The target is a DUF4249 family protein from a Gemmatimonadota bacterium.

Target sequence: MGRIRHVCYVLAILVNCFGCQEVPLSSDLVSSPPESIIGYTLILRVTHNDGNPSNLSVGRAYAFSFAGQREVIIHGQYGQETLHQSVRWSYTTESYRATVTIDDVPFSHTYVLTFTSSDAGHFNYNGQFPGLAVWATGTFTITPN

Starting minibinder sequence: MSQEKYEKLKKKLAKLAKDVEEVKKGKASEEEKEKLIEKLEEFREEAEGYYFDPFPLADIAEYFIKKLL

The predicted pose of the binder on its target:
Amino acid sequence: MGRIRHVCYVLAILVNCFGCQEVPLSSDLVSSPPESIIGYTLILRVTHNDGNPSNLSVGRAYAFSFAGQREVIIHGQYGQETLHQSVRWSYTTESYRATVTIDDVPFSHTYVLTFTSSDAGHFNYNGQFPGLAVWATGTFTITPN
Amino acid sequence: MSQEKYEKLKKKLAKLAKDVEEVKKGKASEEEKEKLIEKLEEFREEAEGYYFDPFPLADIAEYFIKKLL
């Protein structure tokens, strides 16, 4: 019953994206990421997390609003208001994937987004903190601010 | 929650993480180990409501406590 763990290695899920998907019915279903994520909110829902981090994150939704080239607003879970902001992030694209890196020293966050539509898909998260490496997977959407 | 307190908690947790690494290397006495656990427990209380998304800061501290036990 290791259906989830074997795909949750650092990059395993990204390698196993096969063409079991049908022929796209829409021209935008080429699943290309936007060239910029500025002006969007990324909403993540964690579906699997069985590594070092607490299992409490499964079922949670997280939102990041990309307000500017050096600003991301990290919103709290469950309607909590948060004042936390990262001043450094990057966004790069490759085929059907985008990589968002948020540098919140001493934490480092990497989200690899695999788009299955123009505004949604699956993500793989890897986080680094001194003495701790964590991972999670789930689904995401992006929506205009 | 405040951004200023969040930044202070991040720095404190990073220092605690370094102390955990030193204990893992076998440098610390049992007394030092017990004191570190007490600091981590105090941090858990102080960090309530603060998150390193997707994880609460308190859960990271609990992880370090478990590594010391």

Every structure and every effect on binding described here is a computer prediction, not a measurement.

What change in predicted affinity results from the binder substitutions L13->M/I60->E/F64->L/K67->R? It falls, so the starting design remains the template, the best design so far, on which each candidate is built and judged. In the template, binder L13, I60 and F64 all lie against target F129, with I60 also reaching target F107 and L132, while binder K67 grazes target G131. The candidate cannot be placed reliably. A charge at position 60 probably suits this greasy patch poorly, but no single substitution can be blamed.

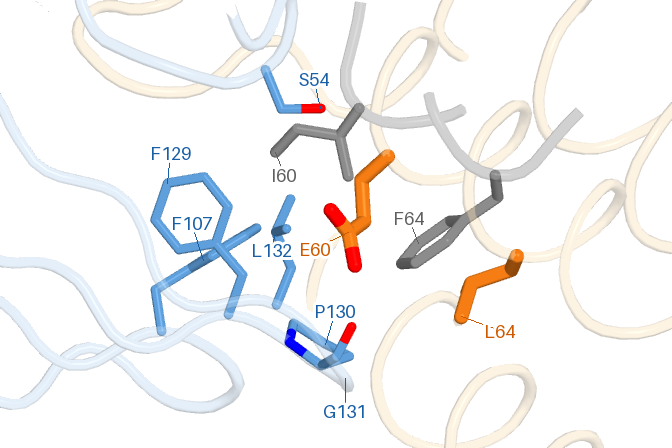
I60->E/F64->L is shown with old side chains in gray, new ones in orange, and target S54, F107, F129, P130, G131 and L132 in blue. Throughout, dashed lines are the polar contacts of just the one model drawn; only those that persist from model to model count as bonds in the text.

Does K10->Y render the binder less effective at binding the target? Yes, it is predicted to be less effective. Binder K10, in helix 1, forms a salt bridge with target D104, hydrogen-bonds to the V105 backbone and rests on P106 and F107. Tyrosine leaves the binding mode uncertain, plausibly because it cannot replace the positive charge.

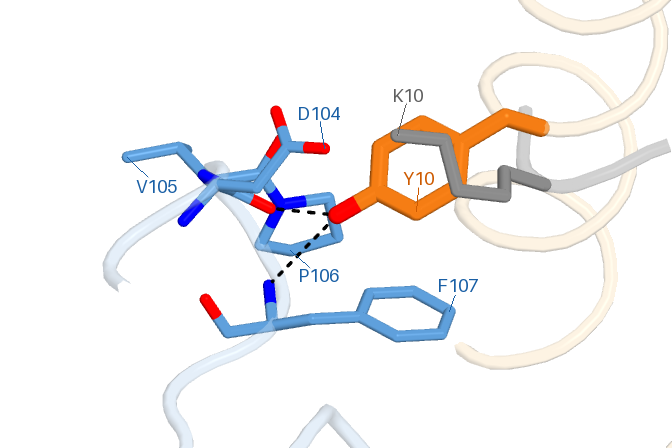
K10->Y is shown beside target D104, V105, P106 and F107.

Could E21->D cost the binder some of its grip on the target? No, the modelled grip stays about as before, and the template is kept. Neither acid makes a lasting target contact from this helix 1 position.

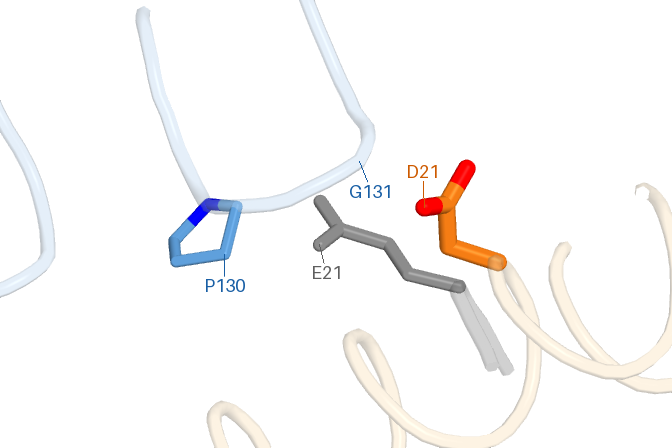
E21->D is shown near target P130 and G131.

How does predicted affinity change with Y6->F/L13->Q/F55->H/F64->V? It falls steeply, and no dependable pose emerges. In the template, binder Y6 hydrogen-bonds to target D104, binder L13 and F64 touch target F129, and the binder's loop residue F55 meets target N49, P53, S57 and V134. Removing a hydroxyl while making hydrophobic side chains smaller or more polar may weaken several contacts at once.

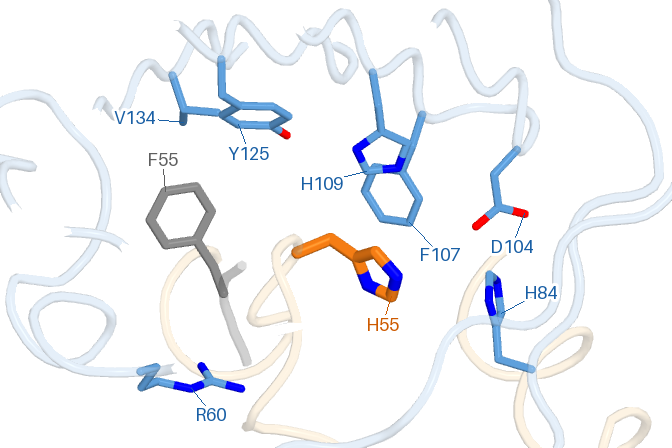
F55->H is laid onto the template's pose, with target R60, H84, D104, F107, H109, Y125 and V134.

Does K67->Q make the binder less effective? No, it is predicted to be about equally effective, and the substitution is not adopted. Binder K67, in helix 3, only brushes target G131, and glutamine finds no consistent partner. The pose shifts, but this charge appears dispensable.

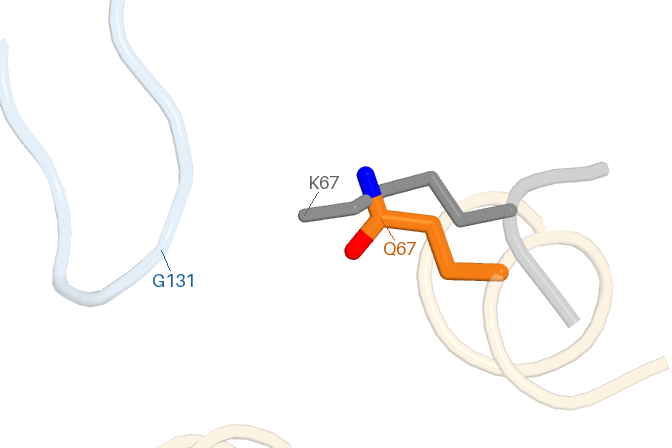
K67->Q is shown near target G131.

Could E21->Q loosen the binder's grip? No, the computed grip is much the same, and the template stands. Glutamine just reaches target P130 and G131, where glutamate has no stable contact, but so light a touch seems to add little.

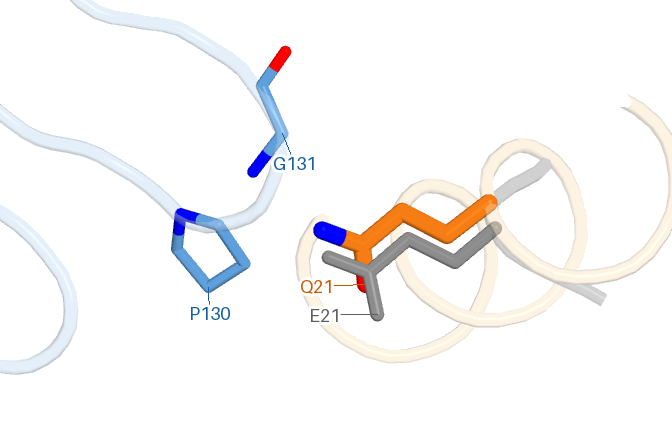
E21->Q is shown with target P130 and G131.

What happens to predicted affinity with D53->F? It holds about steady, so the template keeps D53. In the binder's loop, aspartate lies against target Y62, whereas phenylalanine meets target F64 and I74 and makes backbone hydrogen bonds to H109 and Y125. Losses elsewhere, including binder I60's contact with target F107, may offset those gains.

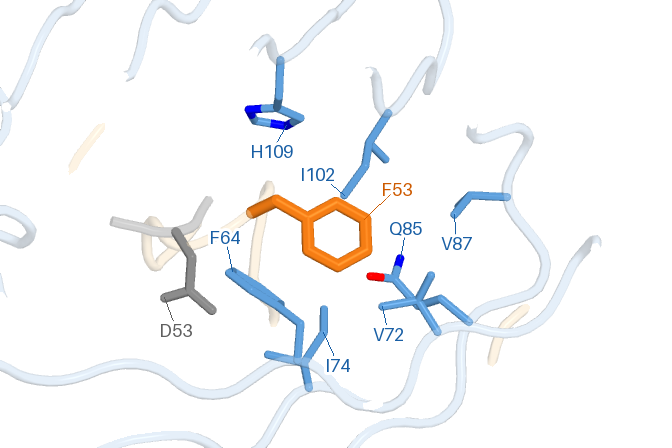
D53->F is shown among target F64, V72, I74, Q85, V87, I102 and H109.

Does K10->H leave the binder less effective? Yes, predicted binding is weaker, with no trustworthy pose. Histidine is shorter than lysine and mostly uncharged, so, like tyrosine, it probably cannot sustain the salt bridge to target D104.

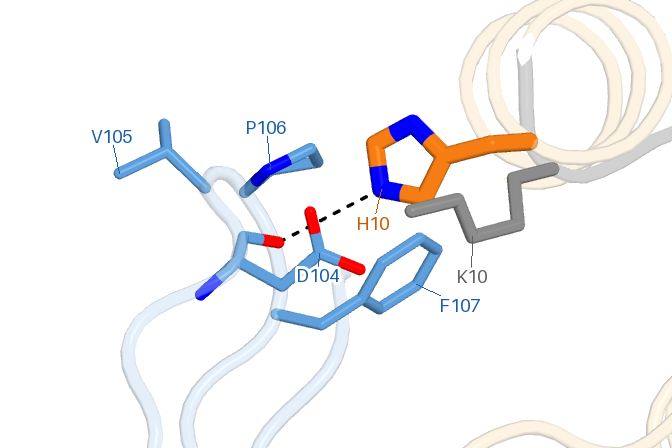
K10->H is shown beside target D104, V105, P106 and F107.

Could L13->E cost the binder some grip? Yes, the predicted grip loosens greatly, and the binder's placement becomes uncertain. Leucine in helix 1 sits against the ring of target F129. A carboxylate there would likely have to shed water without gaining a polar partner.

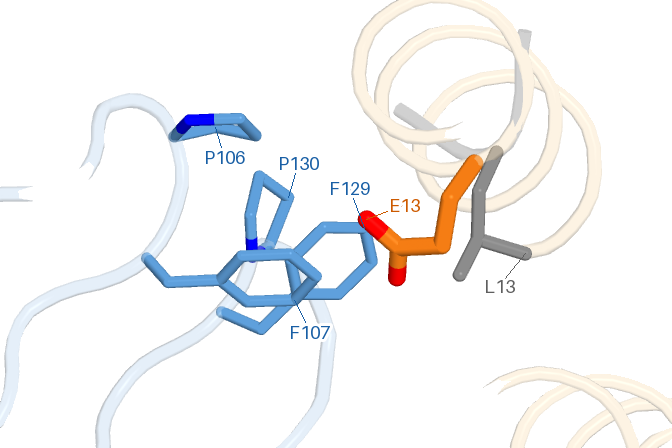
L13->E is laid onto the template's pose, with target P106, F107, F129 and P130.

What change in predicted affinity follows A14->S? It holds roughly steady, and the template is unchanged. Alanine in helix 1 rests on target P106, while serine skims P106, F129 and P130. Its small size may explain why it is tolerated.

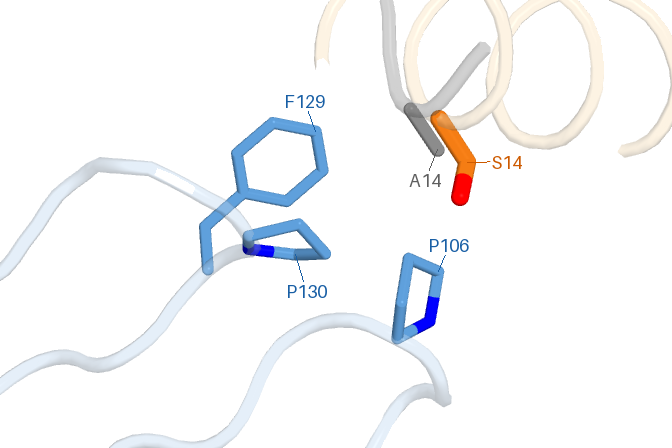
A14->S is shown with target P106, F129 and P130.

Does E21->M render the binder less effective? No, it is predicted to be more effective, and this candidate becomes the template. Methionine settles onto target P130 and G131, which neither acid engages and glutamine only grazes, suggesting that this spot favors a long nonpolar side chain. The binder's loop also adjusts: D53 and P54 gain hydrogen bonds to target N55, and P54 trades target Y62 for L56.

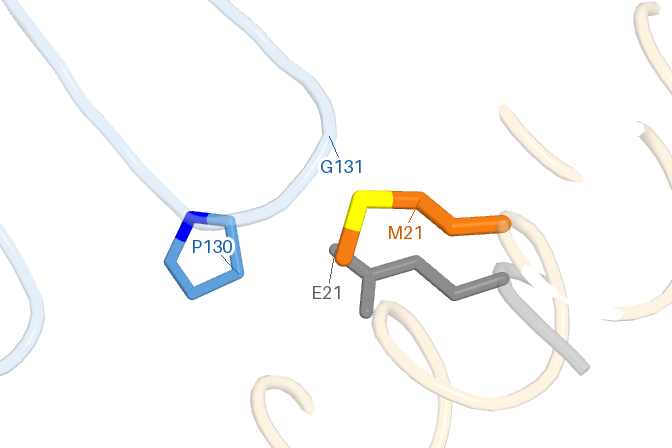
E21->M is shown with target P130 and G131.

Could A14->D/P54->N/Y63->M/F64->T weaken the binder's grip? Yes, the modelled grip loosens sharply, leaving no reliable pose. In the template, binder A14 and F64 touch target F129, binder P54 meets target L56, H109 and Y125, and binder Y63 covers target P53 and L132. Added polarity at these largely nonpolar contacts is a plausible cause, though the individual effects cannot be separated.

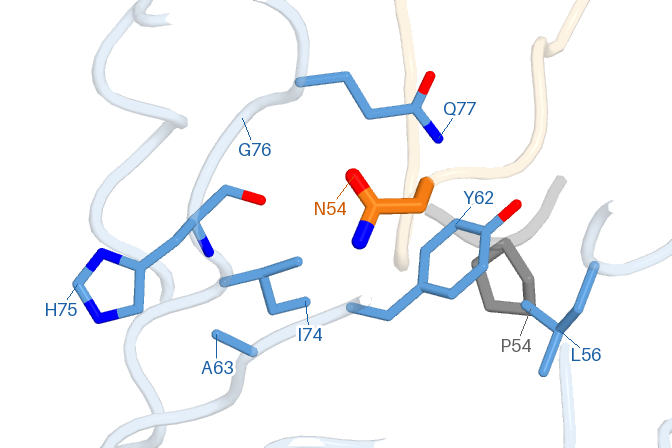
P54->N is shown with target L56, Y62, A63, I74, H75, G76 and Q77.

How does predicted affinity respond to Y63->N? It falls a long way. Tyrosine in helix 3 lies against target P53 and L132, whereas asparagine only skirts N52, S54 and L132. The small amide apparently cannot replace the ring's broad surface, even with new hydrogen bonds forming elsewhere.

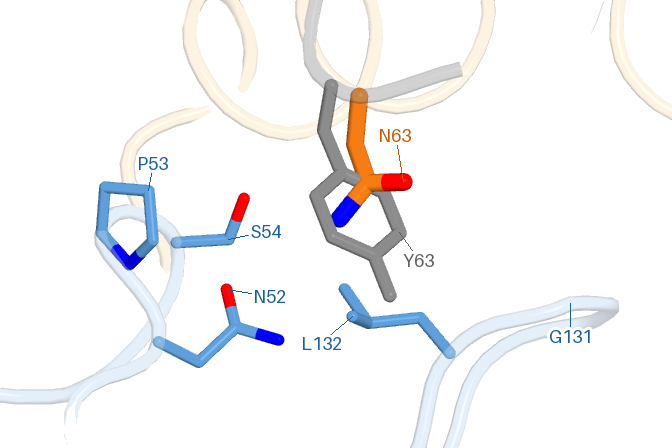
Y63->N is shown with target N52, P53, S54, G131 and L132.

Does D53->M make the binder less effective? Yes, it is expected to bind less well. Aspartate hydrogen-bonds to target N55 and the G76 backbone, while methionine instead reaches the hydrophobic strand residues F64, V72, I74 and I102 of the target. That looks like a good match, so the new contacts do not explain the decline. The cost may lie in the lost hydrogen bonds, or in binder F52 leaving target I74 and Q85.

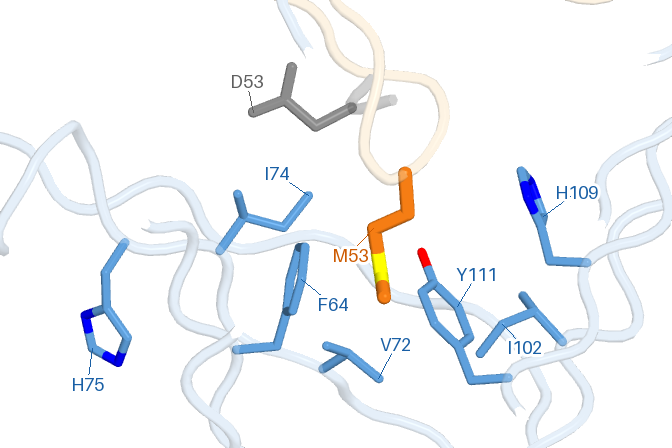
D53->M is shown among target F64, V72, I74, H75, I102, H109 and Y111.

Could D59->M cost the binder some of its hold? Yes, the predicted hold loosens. Aspartate in helix 3 scarcely meets target P53, and methionine makes fuller contact with P53 and S54. However, binder A14, P54 and P56 lose contact with target F129, H109 and S54, respectively, which may outweigh the local gain.

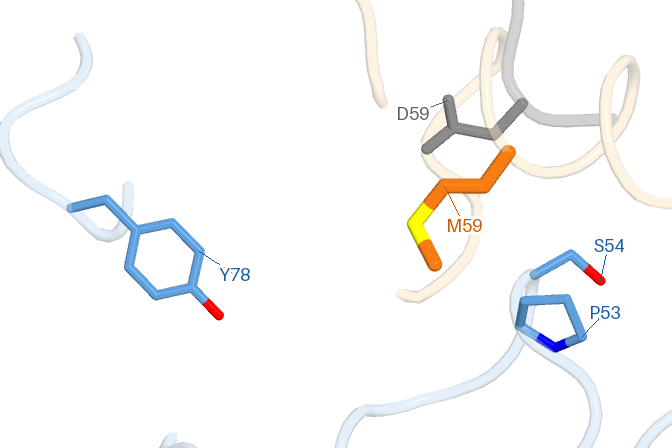
D59->M is shown with target P53, S54 and Y78.

What does A14->S/Y51->W/D53->N/Y63->I do to predicted affinity? It falls. Binder S14 still touches target P106, and position 51 exchanges a light touch on target N55 for contact with Q80. Binder N53 meets target Y62 and I74 without aspartate's hydrogen bonds, and binder I63 no longer covers target L132. That loss echoes Y63->N, although its share here is unknown.

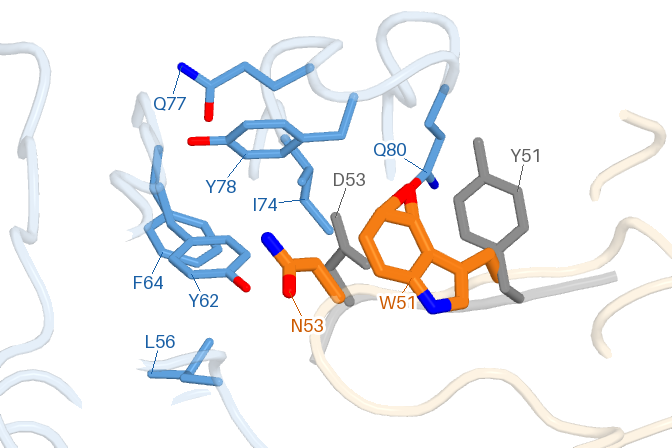
Y51->W/D53->N is shown with target L56, Y62, F64, I74, Q77, Y78 and Q80.

Does Y6->R/D53->M/P54->F/F55->I render the binder less effective? No, it is predicted to be far more effective, and this candidate becomes the template. The pose shifts, and binder R6 forms a salt bridge with target D104, which tyrosine only brushes in the preceding template. Binder M53 gives up aspartate's hydrogen bonds to nestle among target F64, V72, I74, I102, H109 and Y111, with a backbone hydrogen bond to Q85. Binder F54 loses proline's backbone bond to target N55 but spreads over L56, Y62, F64 and I74. Binder I55 keeps only target F107 from phenylalanine's wider contacts.

Since D53->M alone lowers predicted affinity, the gain depends on at least one of its companions. The reshaped loop may seat methionine better, but no substitution can claim the credit alone.

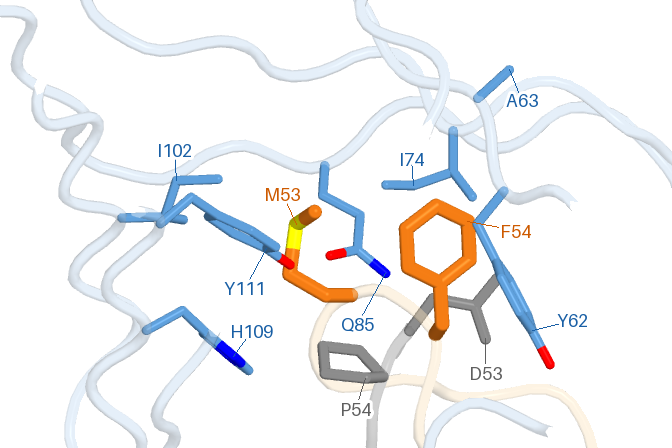
D53->M/P54->F is shown with target Y62, A63, I74, Q85, I102, H109 and Y111.

Could K24->E reduce the binder's grip? No, the computed grip stays about the same, and the template keeps K24. Neither side chain holds a target contact from this helix 1 position, which probably explains why reversing the charge matters so little.

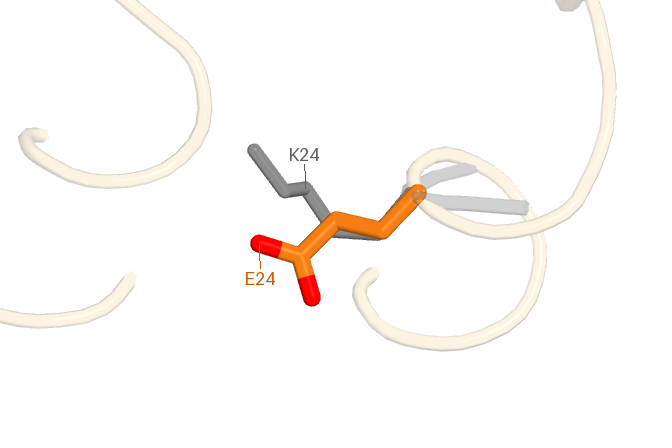
K24->E is shown with no target residue close enough to draw.

What change in predicted affinity results from A14->N/F54->I/D59->E/I60->L? It falls sharply, and the pose shifts. Binder I54 keeps target Y62 and F64 and gains Y125 and a backbone hydrogen bond to S57, but loses L56 and I74. Binder L60 keeps target L132 but loses F107 and F129. Binder N14 rests more fully than alanine on target P106, and position 59 moves from target S54 to L56. The lost hydrophobic contacts are a likely cause, though no substitution is tested separately.

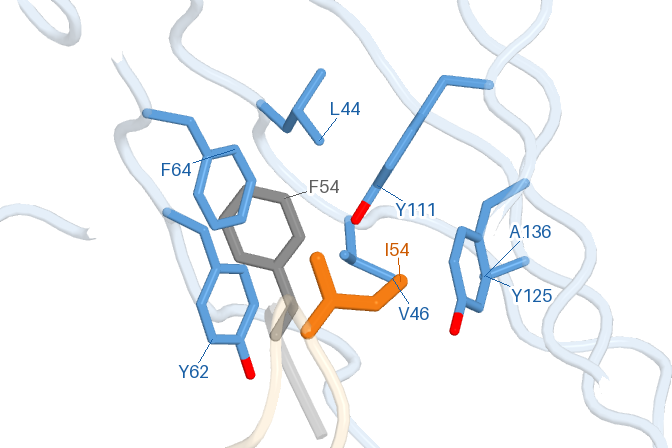
F54->I is shown with the old binder laid onto the new pose, beside target L44, V46, Y62, F64, Y111, Y125 and A136.

The best design overall carries Y6->R/E21->M/D53->M/P54->F/F55->I. It is predicted to bind far better than the starting design, and its interface is modelled with confidence.

Final sequence: MSQEKREKLKKKLAKLAKDVMEVKKGKASEEEKEKLIEKLEEFREEAEGYYFMFIPLADIAEYFIKKLL

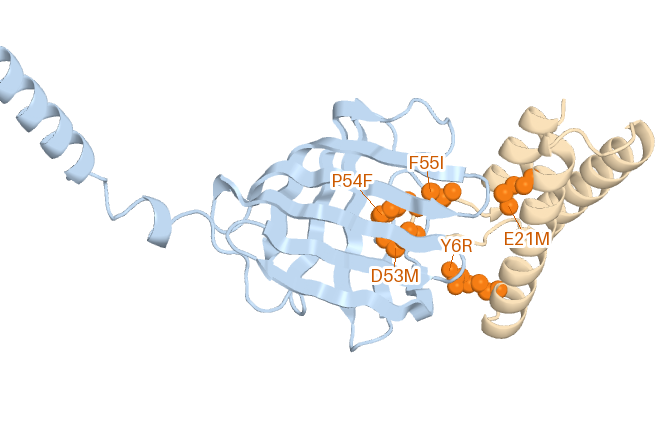
The whole final complex is shown with the target in pale blue, the binder in pale orange, and the side chains from Y6->R/E21->M/D53->M/P54->F/F55->I as orange spheres.

The predictions favor a largely hydrophobic binder face with positive charge beside target D104, supplied by binder R6 and K10. Along helix 1, they favor leucine at 13 against target F129, small residues at 14 and 17, and methionine at 21 over target P130 and G131. In the loop, they favor M53, F54 and I55 as a set, introduced together with R6: a flexible nonpolar chain among target F64, V72, I74 and I102, a ring against target L56 and Y62, and a branched chain on target F107. Binder Y51 and F52 add aromatic contacts alongside. In helix 3, binder I60, Y63 and F64 together cover target F107, F129, G131 and L132.

The predictions argue against an acid at binder position 13, a neutral ring in place of K10, a small polar residue at 63, and methionine at 59 or on its own at 53. The substitutions tried alone at 24 and 67 make little predicted difference.